Changing a minibinder against a Lachnospiraceae PAS domain protein

The target is a PAS domain-containing protein from Lachnospiraceae.

Target sequence: MIHMSSVLASIKQGILICNKEGKIVYFNDTYGKMLGKRLEEVAGMPISKLRPGAQVPQVLRKGRKKENILRTEGNQEYYTNIYPILENEILTGTISIVTTIDKEKRKTQKKETLQKRVREFEKKEIEEMLFLYGYDTEGKKKVAKELGISLATLYNKLSF

Starting binder: SGLSPKDAARALRLMAQINEDEDELERLKGKSPESQRVAQRAYRRIDALRKIPDAGLPKVERQIFSYILGSIADHVKFLAN

A model of the two together, with the target as the first chain:
């Protein structure tokens, strides 16, 4: 039973999991420190009560991810990515991944060339699809076919 | 269900090493040959995590793990540039 819970607890990013009603199911210590709460104090509460402006309800309503949501609290900026959790193609909740960033680094990142930004987007999309089809050779072949690219092209985009 | 104890221990070790790589990238403060070497090491460790056999995990946990690794890779990229 050293599983996902142990991995989630070890991560530097904040992790929040909500159910399909936007109520808190789990968060790791990193997220709890950002919130100023322990999980047992707030489990079952709507996240929007604790963090006004949280985008979790929007992801639940639309069933589509939202990435690179910028928030500023004091001298800290955070990137938040929110993904729908699907079980048998049914929306059952969300996961939010919250990363602390330095303002100077965010400005530097925005100066990346369009070509680099496109390559990063392509790699990320390929990796999400590998989750669906598998990371083995057969899964990679399916991803390449779905995207209309050669397997060699897929490998080139992953090696970047 | 879940990862084997060996694979779970390996996953936790890789996560710890990636955390150390992120810490080192934060200290290096920007684009440099050393930042690129540390980032490439972190990417290899992230790729190793992706390759750990996870057929014993529920599909929902594999889904969550995939999102987490993608977000970590993005953060490594951000820190190294």
């Amino acid at each position: 039973m050293i599983h996902m819970s142990s991995v989630l607890a070890s991560i530097k990013q904040g992790i929040l999991i909500c159910n399909k009603e936007g109520k808190i199911v789990y968060f790791n210590d990193t997220y709890g420190k950002m919130l100023g709460k322990r999980l047992e104090e707030v489990a079952g509460m709507p996240i929007s009560k604790l963090r006004p402006g949280a985008q979790v309800p929007q992801v639940l309503r639309k069933g589509r991810k939202k990435e690179n949501i910028l928030r500023t609290e004091g001298n800290q900026e955070y990137y938040t990515n929110i993904y729908p959790i699907l079980e048998n193609e049914i929306l059952t909740g969300t996961i939010s991944i919250v990363t602390t960033i330095d303002k100077e680094k965010r400005k530097t990142q925005k100066k990346e060339t369009l070509q680099k930004r496109v390559r990063e987007f392509e790699k990320k999309e390929i990796e999400e699809m590998l989750f669906l089809y598998g990371y083995d050779t057969e899964g990679k072949k399916k991803v390449a076919k779905e995207l209309g690219i050669s397997l060699a092209t897929l490998y080139n985009k992953l090696s970047f | 269900s879940g990862l084997s104890p060996k694979d779970a221990a390996r996953a936790l070790r890789l996560m710890a090493q990636i955390n150390e790589d992120e810490d080192e990238l934060e200290r290096l403060k920007g684009k440099s040959p050393e930042s690129q070497r540390v980032a490439q090491r972190a990417y290899r460790r992230i790729d190793a995590l992706r390759k750990i056999p996870d057929a014993g995990l529920p599909k929902v946990e594999r889904q969550i793990f995939s999102y987490i690794l993608g977000s970590i890779a993005d953060h490594v990229k951000f820190l190294a540039n």

All structures and binding outcomes here are computational estimates, and none has been measured.

Binder L12, on helix 1, touches target I2, while binder I64, on helix 3, rests against target I85 and I95. Do L12E and I64M together affect binding?

Prediction: They seem to, and binding improves. E12 hydrogen-bonds to target S6, and M64 reaches target I17 while keeping its old partners. Flexible methionine may fill this hydrophobic patch better, though either change could be responsible. Both carry forward into the running best.

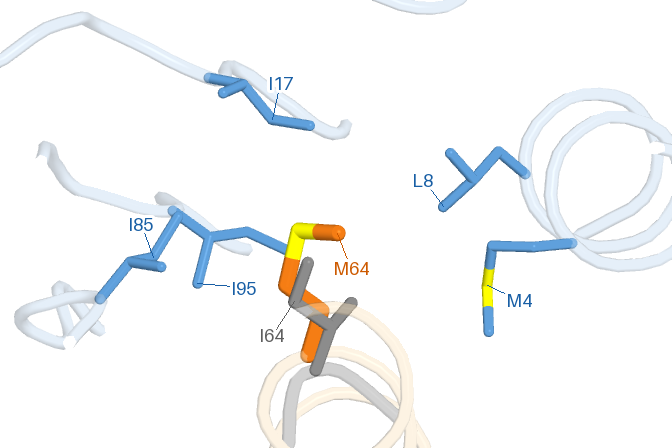
I64M near target I17, I85 and I95, with the old side chain gray, the new one orange and target residues blue. In every panel, a dashed line is a polar contact in that particular model; some don't hold up in repeat predictions, and the text doesn't count them.

On helix 3, I68 meets target I15, I95 and I97, and F78 lies against target I101, K105, R106 and Q109. If only stronger binders are worth making, does I68Y with F78Y qualify?

Prediction: No, binding drops sharply. No reliable bound structure emerges. Both changes bring hydroxyl groups into packed sites, which may be costly without hydrogen-bond partners.

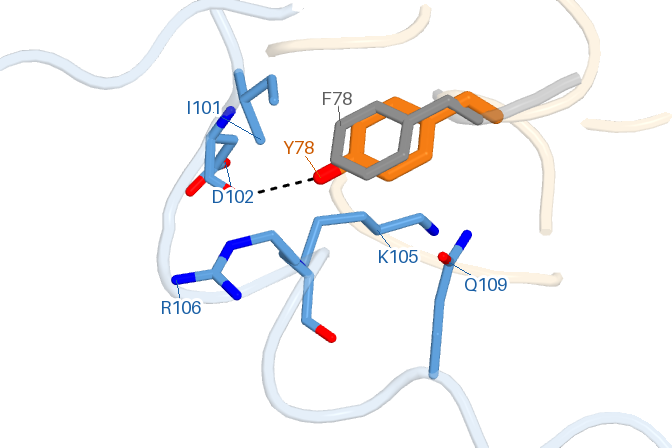
F78Y beside target I101, K105, R106 and Q109.

Is binding preserved, improved or reduced by I68K, which replaces the binder isoleucine touching target I15, I95 and I97?

Prediction: Improved. K68 packs against target L8, I11, I15 and I97, and binder L3 gains a backbone hydrogen bond with target I2. Lysine is surprising among hydrophobic residues, but its long carbon chain may supply packing while the charged tip escapes toward water. I68K joins the running best.

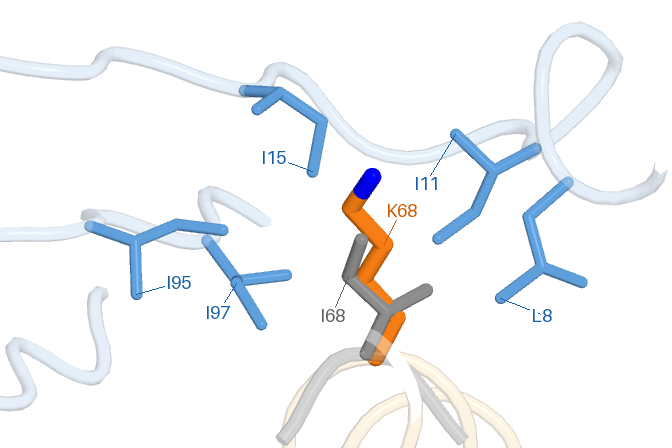
I68K among target L8, I11, I15, I95 and I97.

Binder M15, on helix 1, covers target V7, L8 and I11, while binder F78 sits against target I101, K105, R106 and Q109. What do M15Q and F78W do to binding?

Prediction: It becomes much weaker. Q15 keeps only target I11, and W78 loses target Q109. Poorer packing at either site could contribute.

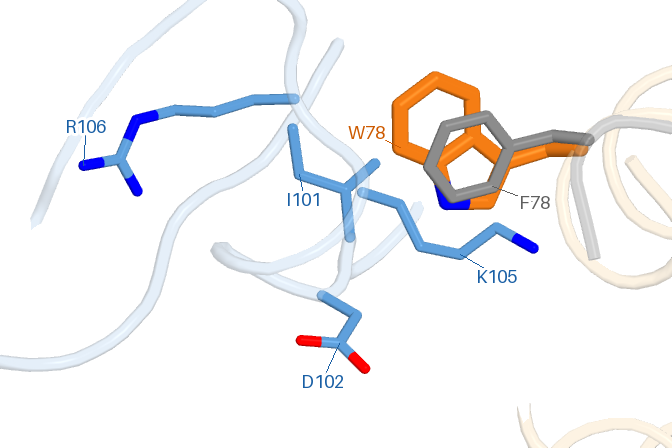
F78W near target I101, K105 and R106, with the old binder laid onto the new pose.

Besides its packing, binder F78 makes a backbone hydrogen bond to target Q109. Would you expect F78W alone to destabilise the complex?

Prediction: Yes, the complex is likely destabilised. W78 retains only target I101 and K105, the binder shifts, and its L3 lets go of target I2 and H3. The larger ring probably fits less comfortably.

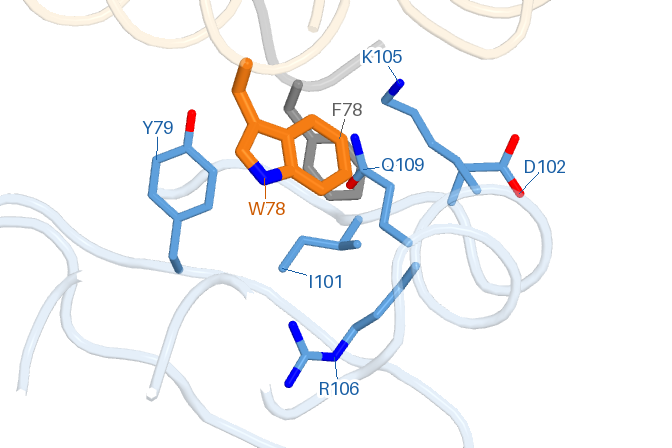
F78W with target Y79, I101, K105, R106 and Q109.

On helix 1, E22 leans on target K12, while binder F78 occupies the site around target I101. Does E22Q with F78W reduce binding?

Prediction: Yes, it reduces it. Q22 adds a hydrogen bond to target Q13, and W78 keeps the phenylalanine's contacts this time. However, binder M15 loses target I11 and binder N19 loses a hydrogen bond to target S10, suggesting that helix 1 sits less well.

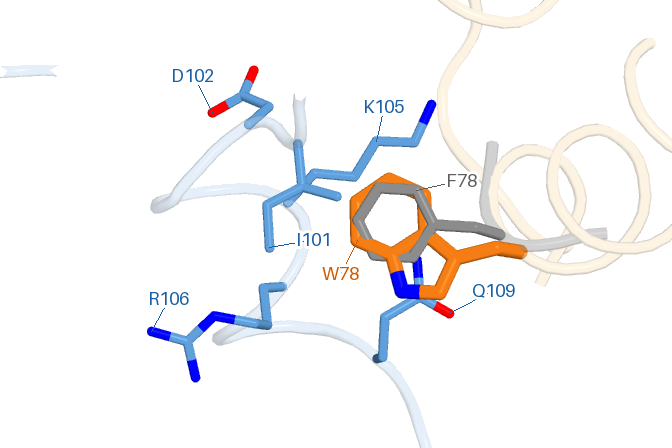
F78W alongside target I101, D102, K105, R106 and Q109.

Binder E22 contacts target K12, and the binder's loop residue I52 contacts target M4. Does E22M with I52A affect binding?

Prediction: It seems to, and binding weakens greatly. The binder cannot be placed with confidence. Removing a negative charge beside lysine or shrinking a hydrophobic contact could each hurt.

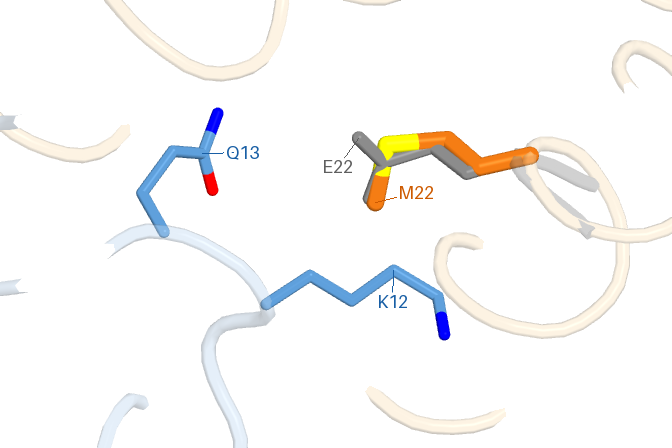
E22M near target K12 and Q13, with the variant laid onto the earlier design's pose.

A8, on helix 1, touches target I2. Would A8L earn a place in a budget reserved for better binders?

Prediction: No, binding goes down. The leucine finds no stable partner, the binder moves, and its L3 loses target I2 and H3. A small side chain here may leave room for the target's N-terminus to settle.

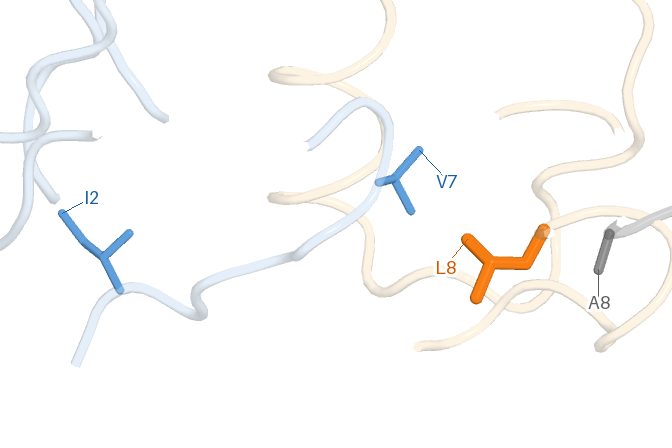
A8L next to target I2 and V7.

Binder E22 rests on target K12, and L69, on helix 3, rests on target L8. Is binding preserved, improved or reduced after E22D and L69I?

Prediction: Greatly reduced. There is no trustworthy complex to inspect. Both changes preserve chemical character, so reach or branching may matter at one or both sites.

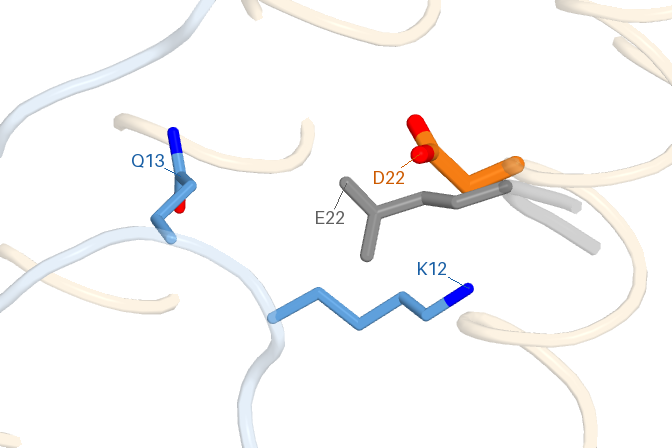
E22D beside target K12 and Q13.

On helix 3, E61 only grazes target S5, while H75 packs against target T99. What follows from E61K with H75Y?

Prediction: Binding becomes far weaker. The bound arrangement is uncertain, so contacts cannot tell us whether the charge reversal or the bigger ring is responsible.

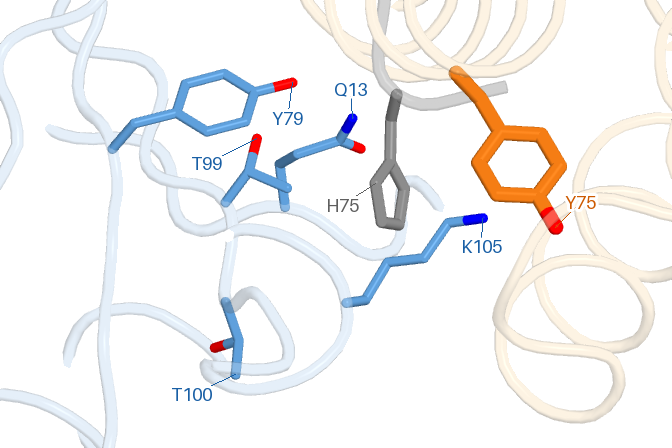
H75Y near target Q13, Y79 and T99, with the variant laid onto the earlier design's pose.

On helix 1, A11 meets target M4 and V7, and M15 meets target V7, L8 and I11. Should A11I with M15L destabilise the complex?

Prediction: Yes, probably severely. No dependable binding mode appears. Both new residues are hydrophobic, but their branched shapes may crowd the target's helix.

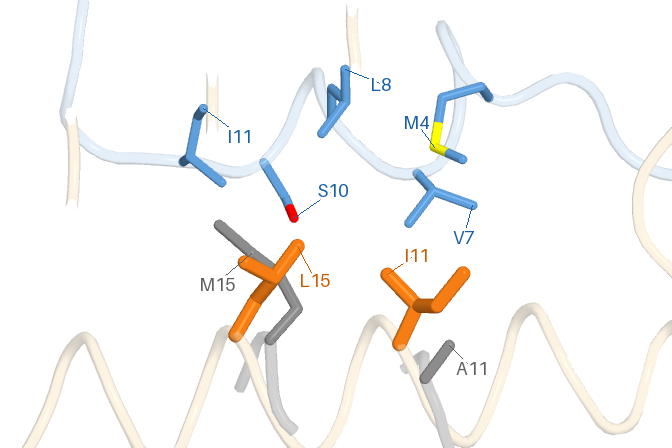
M15L and A11I facing target M4, V7, L8 and I11.

Does M15Q alone, replacing the binder methionine over target V7, L8 and I11, reduce binding?

Prediction: Yes, by a large margin. The binder's placement becomes unreliable. Glutamine is about as long as methionine, so its polar amide is the likely problem on this oily surface.

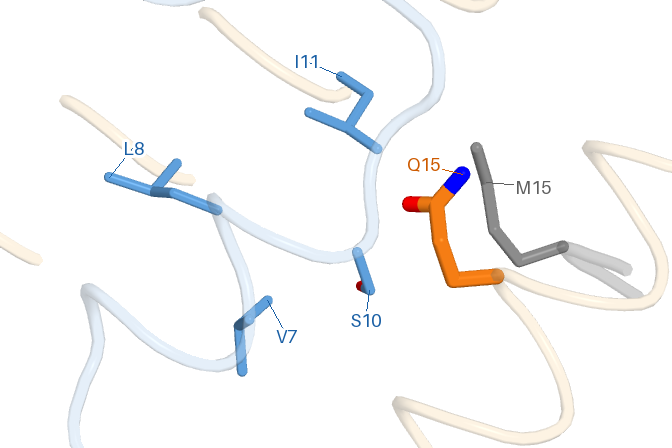
M15Q facing target V7, L8, S10 and I11.

On helix 3, F65 spans target M4, L8 and F131, and K68 lies along target L8, I11, I15 and I97. Do F65H and K68R together affect binding?

Prediction: They seem to, and binding weakens sharply. No convincing complex forms. Histidine's polarity or arginine's broad charged head may suit these hydrophobic neighbours poorly.

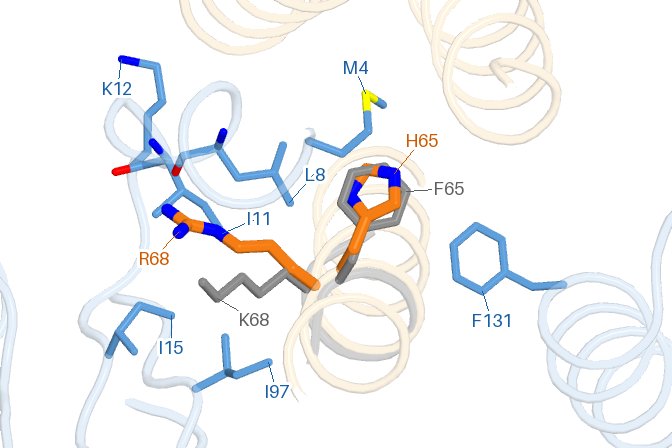
K68R and F65H near target M4, L8, I11, I97 and F131, with the variant laid onto the earlier design's pose.

N19, on helix 1, hydrogen-bonds to target S10 and touches target K12, while V60, on helix 3, touches target E87. If only improved binding justifies the expense, does N19Q with V60Y qualify?

Prediction: No, binding falls steeply. The docking is too uncertain to read. A longer amide could misalign the hydrogen bonds, or tyrosine could be too bulky.

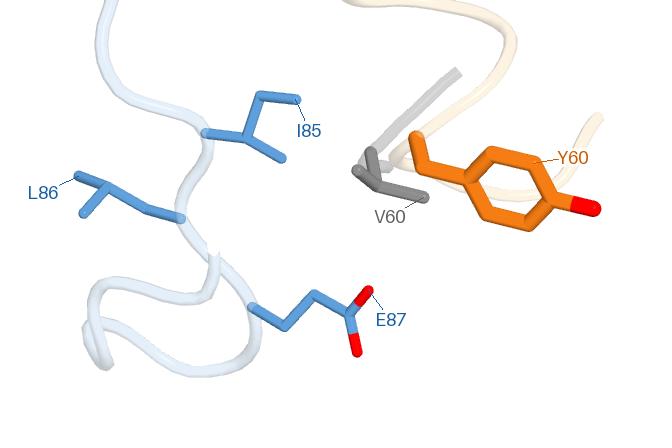
V60Y near target I85, L86 and E87, with the variant laid onto the earlier design's pose.

The binder's loop residue L3 pairs backbones with target I2 and packs along target I2, H3 and M4. I72, on helix 3, touches target I11. Do L3F and I72T preserve, improve or reduce binding?

Prediction: They reduce it greatly. With no credible structure, poor ring fit and lost hydrophobic packing both remain possible causes.

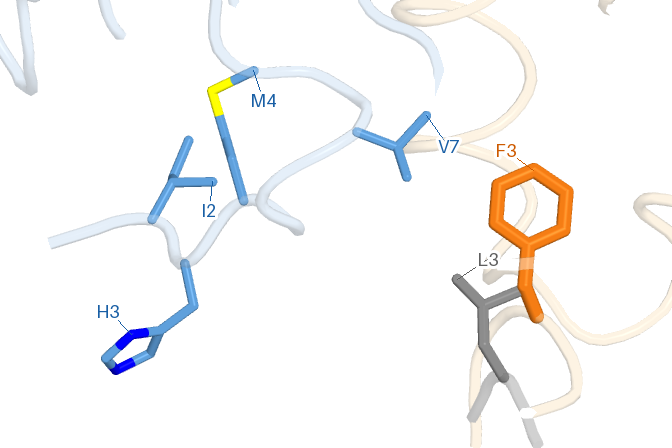
L3F beside target I2, H3, M4 and V7.

Binder E22 lies against target K12. What consequence does E22Q have on its own?

Prediction: Binding becomes weaker. Q22 keeps that contact and hydrogen-bonds to target Q13, but binder N19 loses a hydrogen bond to target S10, and binder R50 and K51 leave target Y135. The new bond may not repay these losses and the missing attraction to lysine.

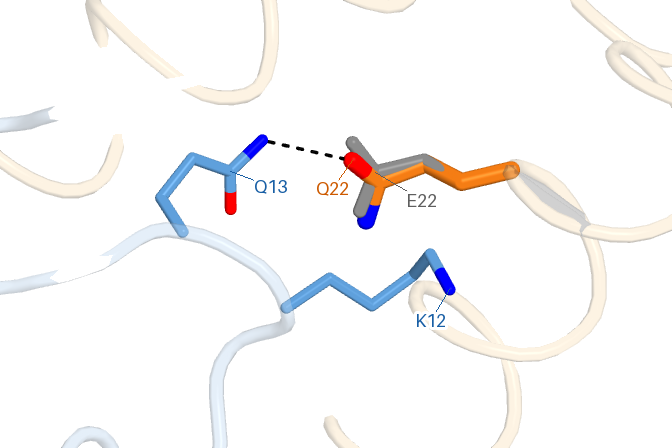
E22Q near target K12 and Q13, with the old binder laid onto the new pose.

S66, on helix 3, touches target F131, and the binder's terminal N81 makes a backbone hydrogen bond to target K105. Would you expect S66D with N81S to destabilise the complex?

Prediction: No, stability likely stays about the same. S81 adds hydrogen bonding to target Q109, while D66 has no lasting contact and packing on target F131 and Y135 diminishes. Gains and losses may cancel, and the running best stays unchanged.

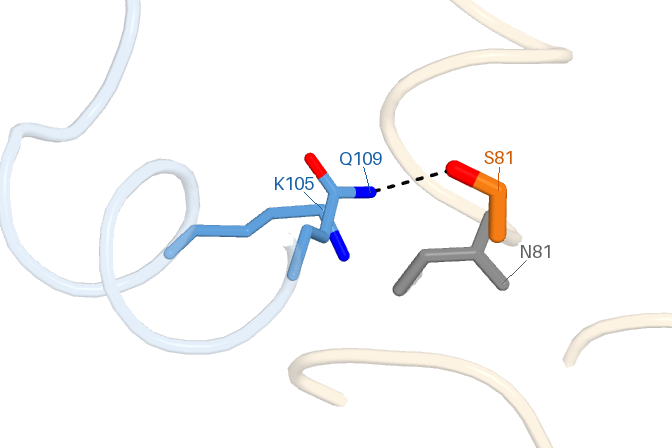
Binder N81S beside target K105 and Q109.

Binder N19 hydrogen-bonds to target S10, while D74, on helix 3, forms a salt bridge with target K124 near the like-charged target E67. Does N19A with D74E reduce binding?

Prediction: Yes, strongly. A19 loses the hydrogen bonds and merely brushes target K12, and E74 holds no steady contact. Either lost polar anchor could explain the drop.

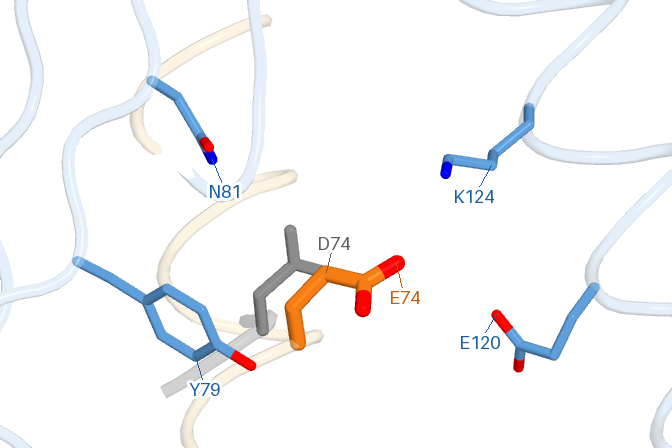
D74E near target Y79, N81, E120 and K124.

The best design overall carries L12E, I64M and I68K, and is predicted to bind better than the start, with a confidently modelled interface.

Final binder: SGLSPKDAARAERLMAQINEDEDELERLKGKSPESQRVAQRAYRRIDALRKIPDAGLPKVERQMFSYKLGSIADHVKFLAN

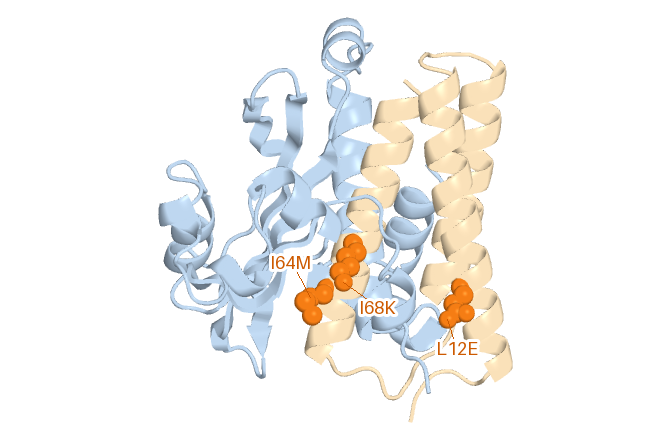
The final complex, with the target pale blue, the binder pale orange and side chains that differ from the start as orange spheres.

The predictions favor a binder that covers the target's hydrophobic surface with closely fitted side chains. Binder M15, F65, L69 and I72 cover the stretch from target M4 to I11, with small alanines at binder positions 8 and 11, and binder L3 holding the target's N-terminus. Long, flexible M64 and K68 suit the target's isoleucine-rich strands, and phenylalanine is preferred over tryptophan at binder position 78.

Around that core, the predictions favor keeping the polar partners: binder N19 at target S10, acidic E22 and D23 by target K12, D74 at target K124, and K77 at target E112 and E120. They argue against a polar amide at binder position 15, extra bulk at 8 or 78, and neutralising 22. Even conservative pairs of changes deserve caution, although their predicted losses cannot be assigned to a single residue.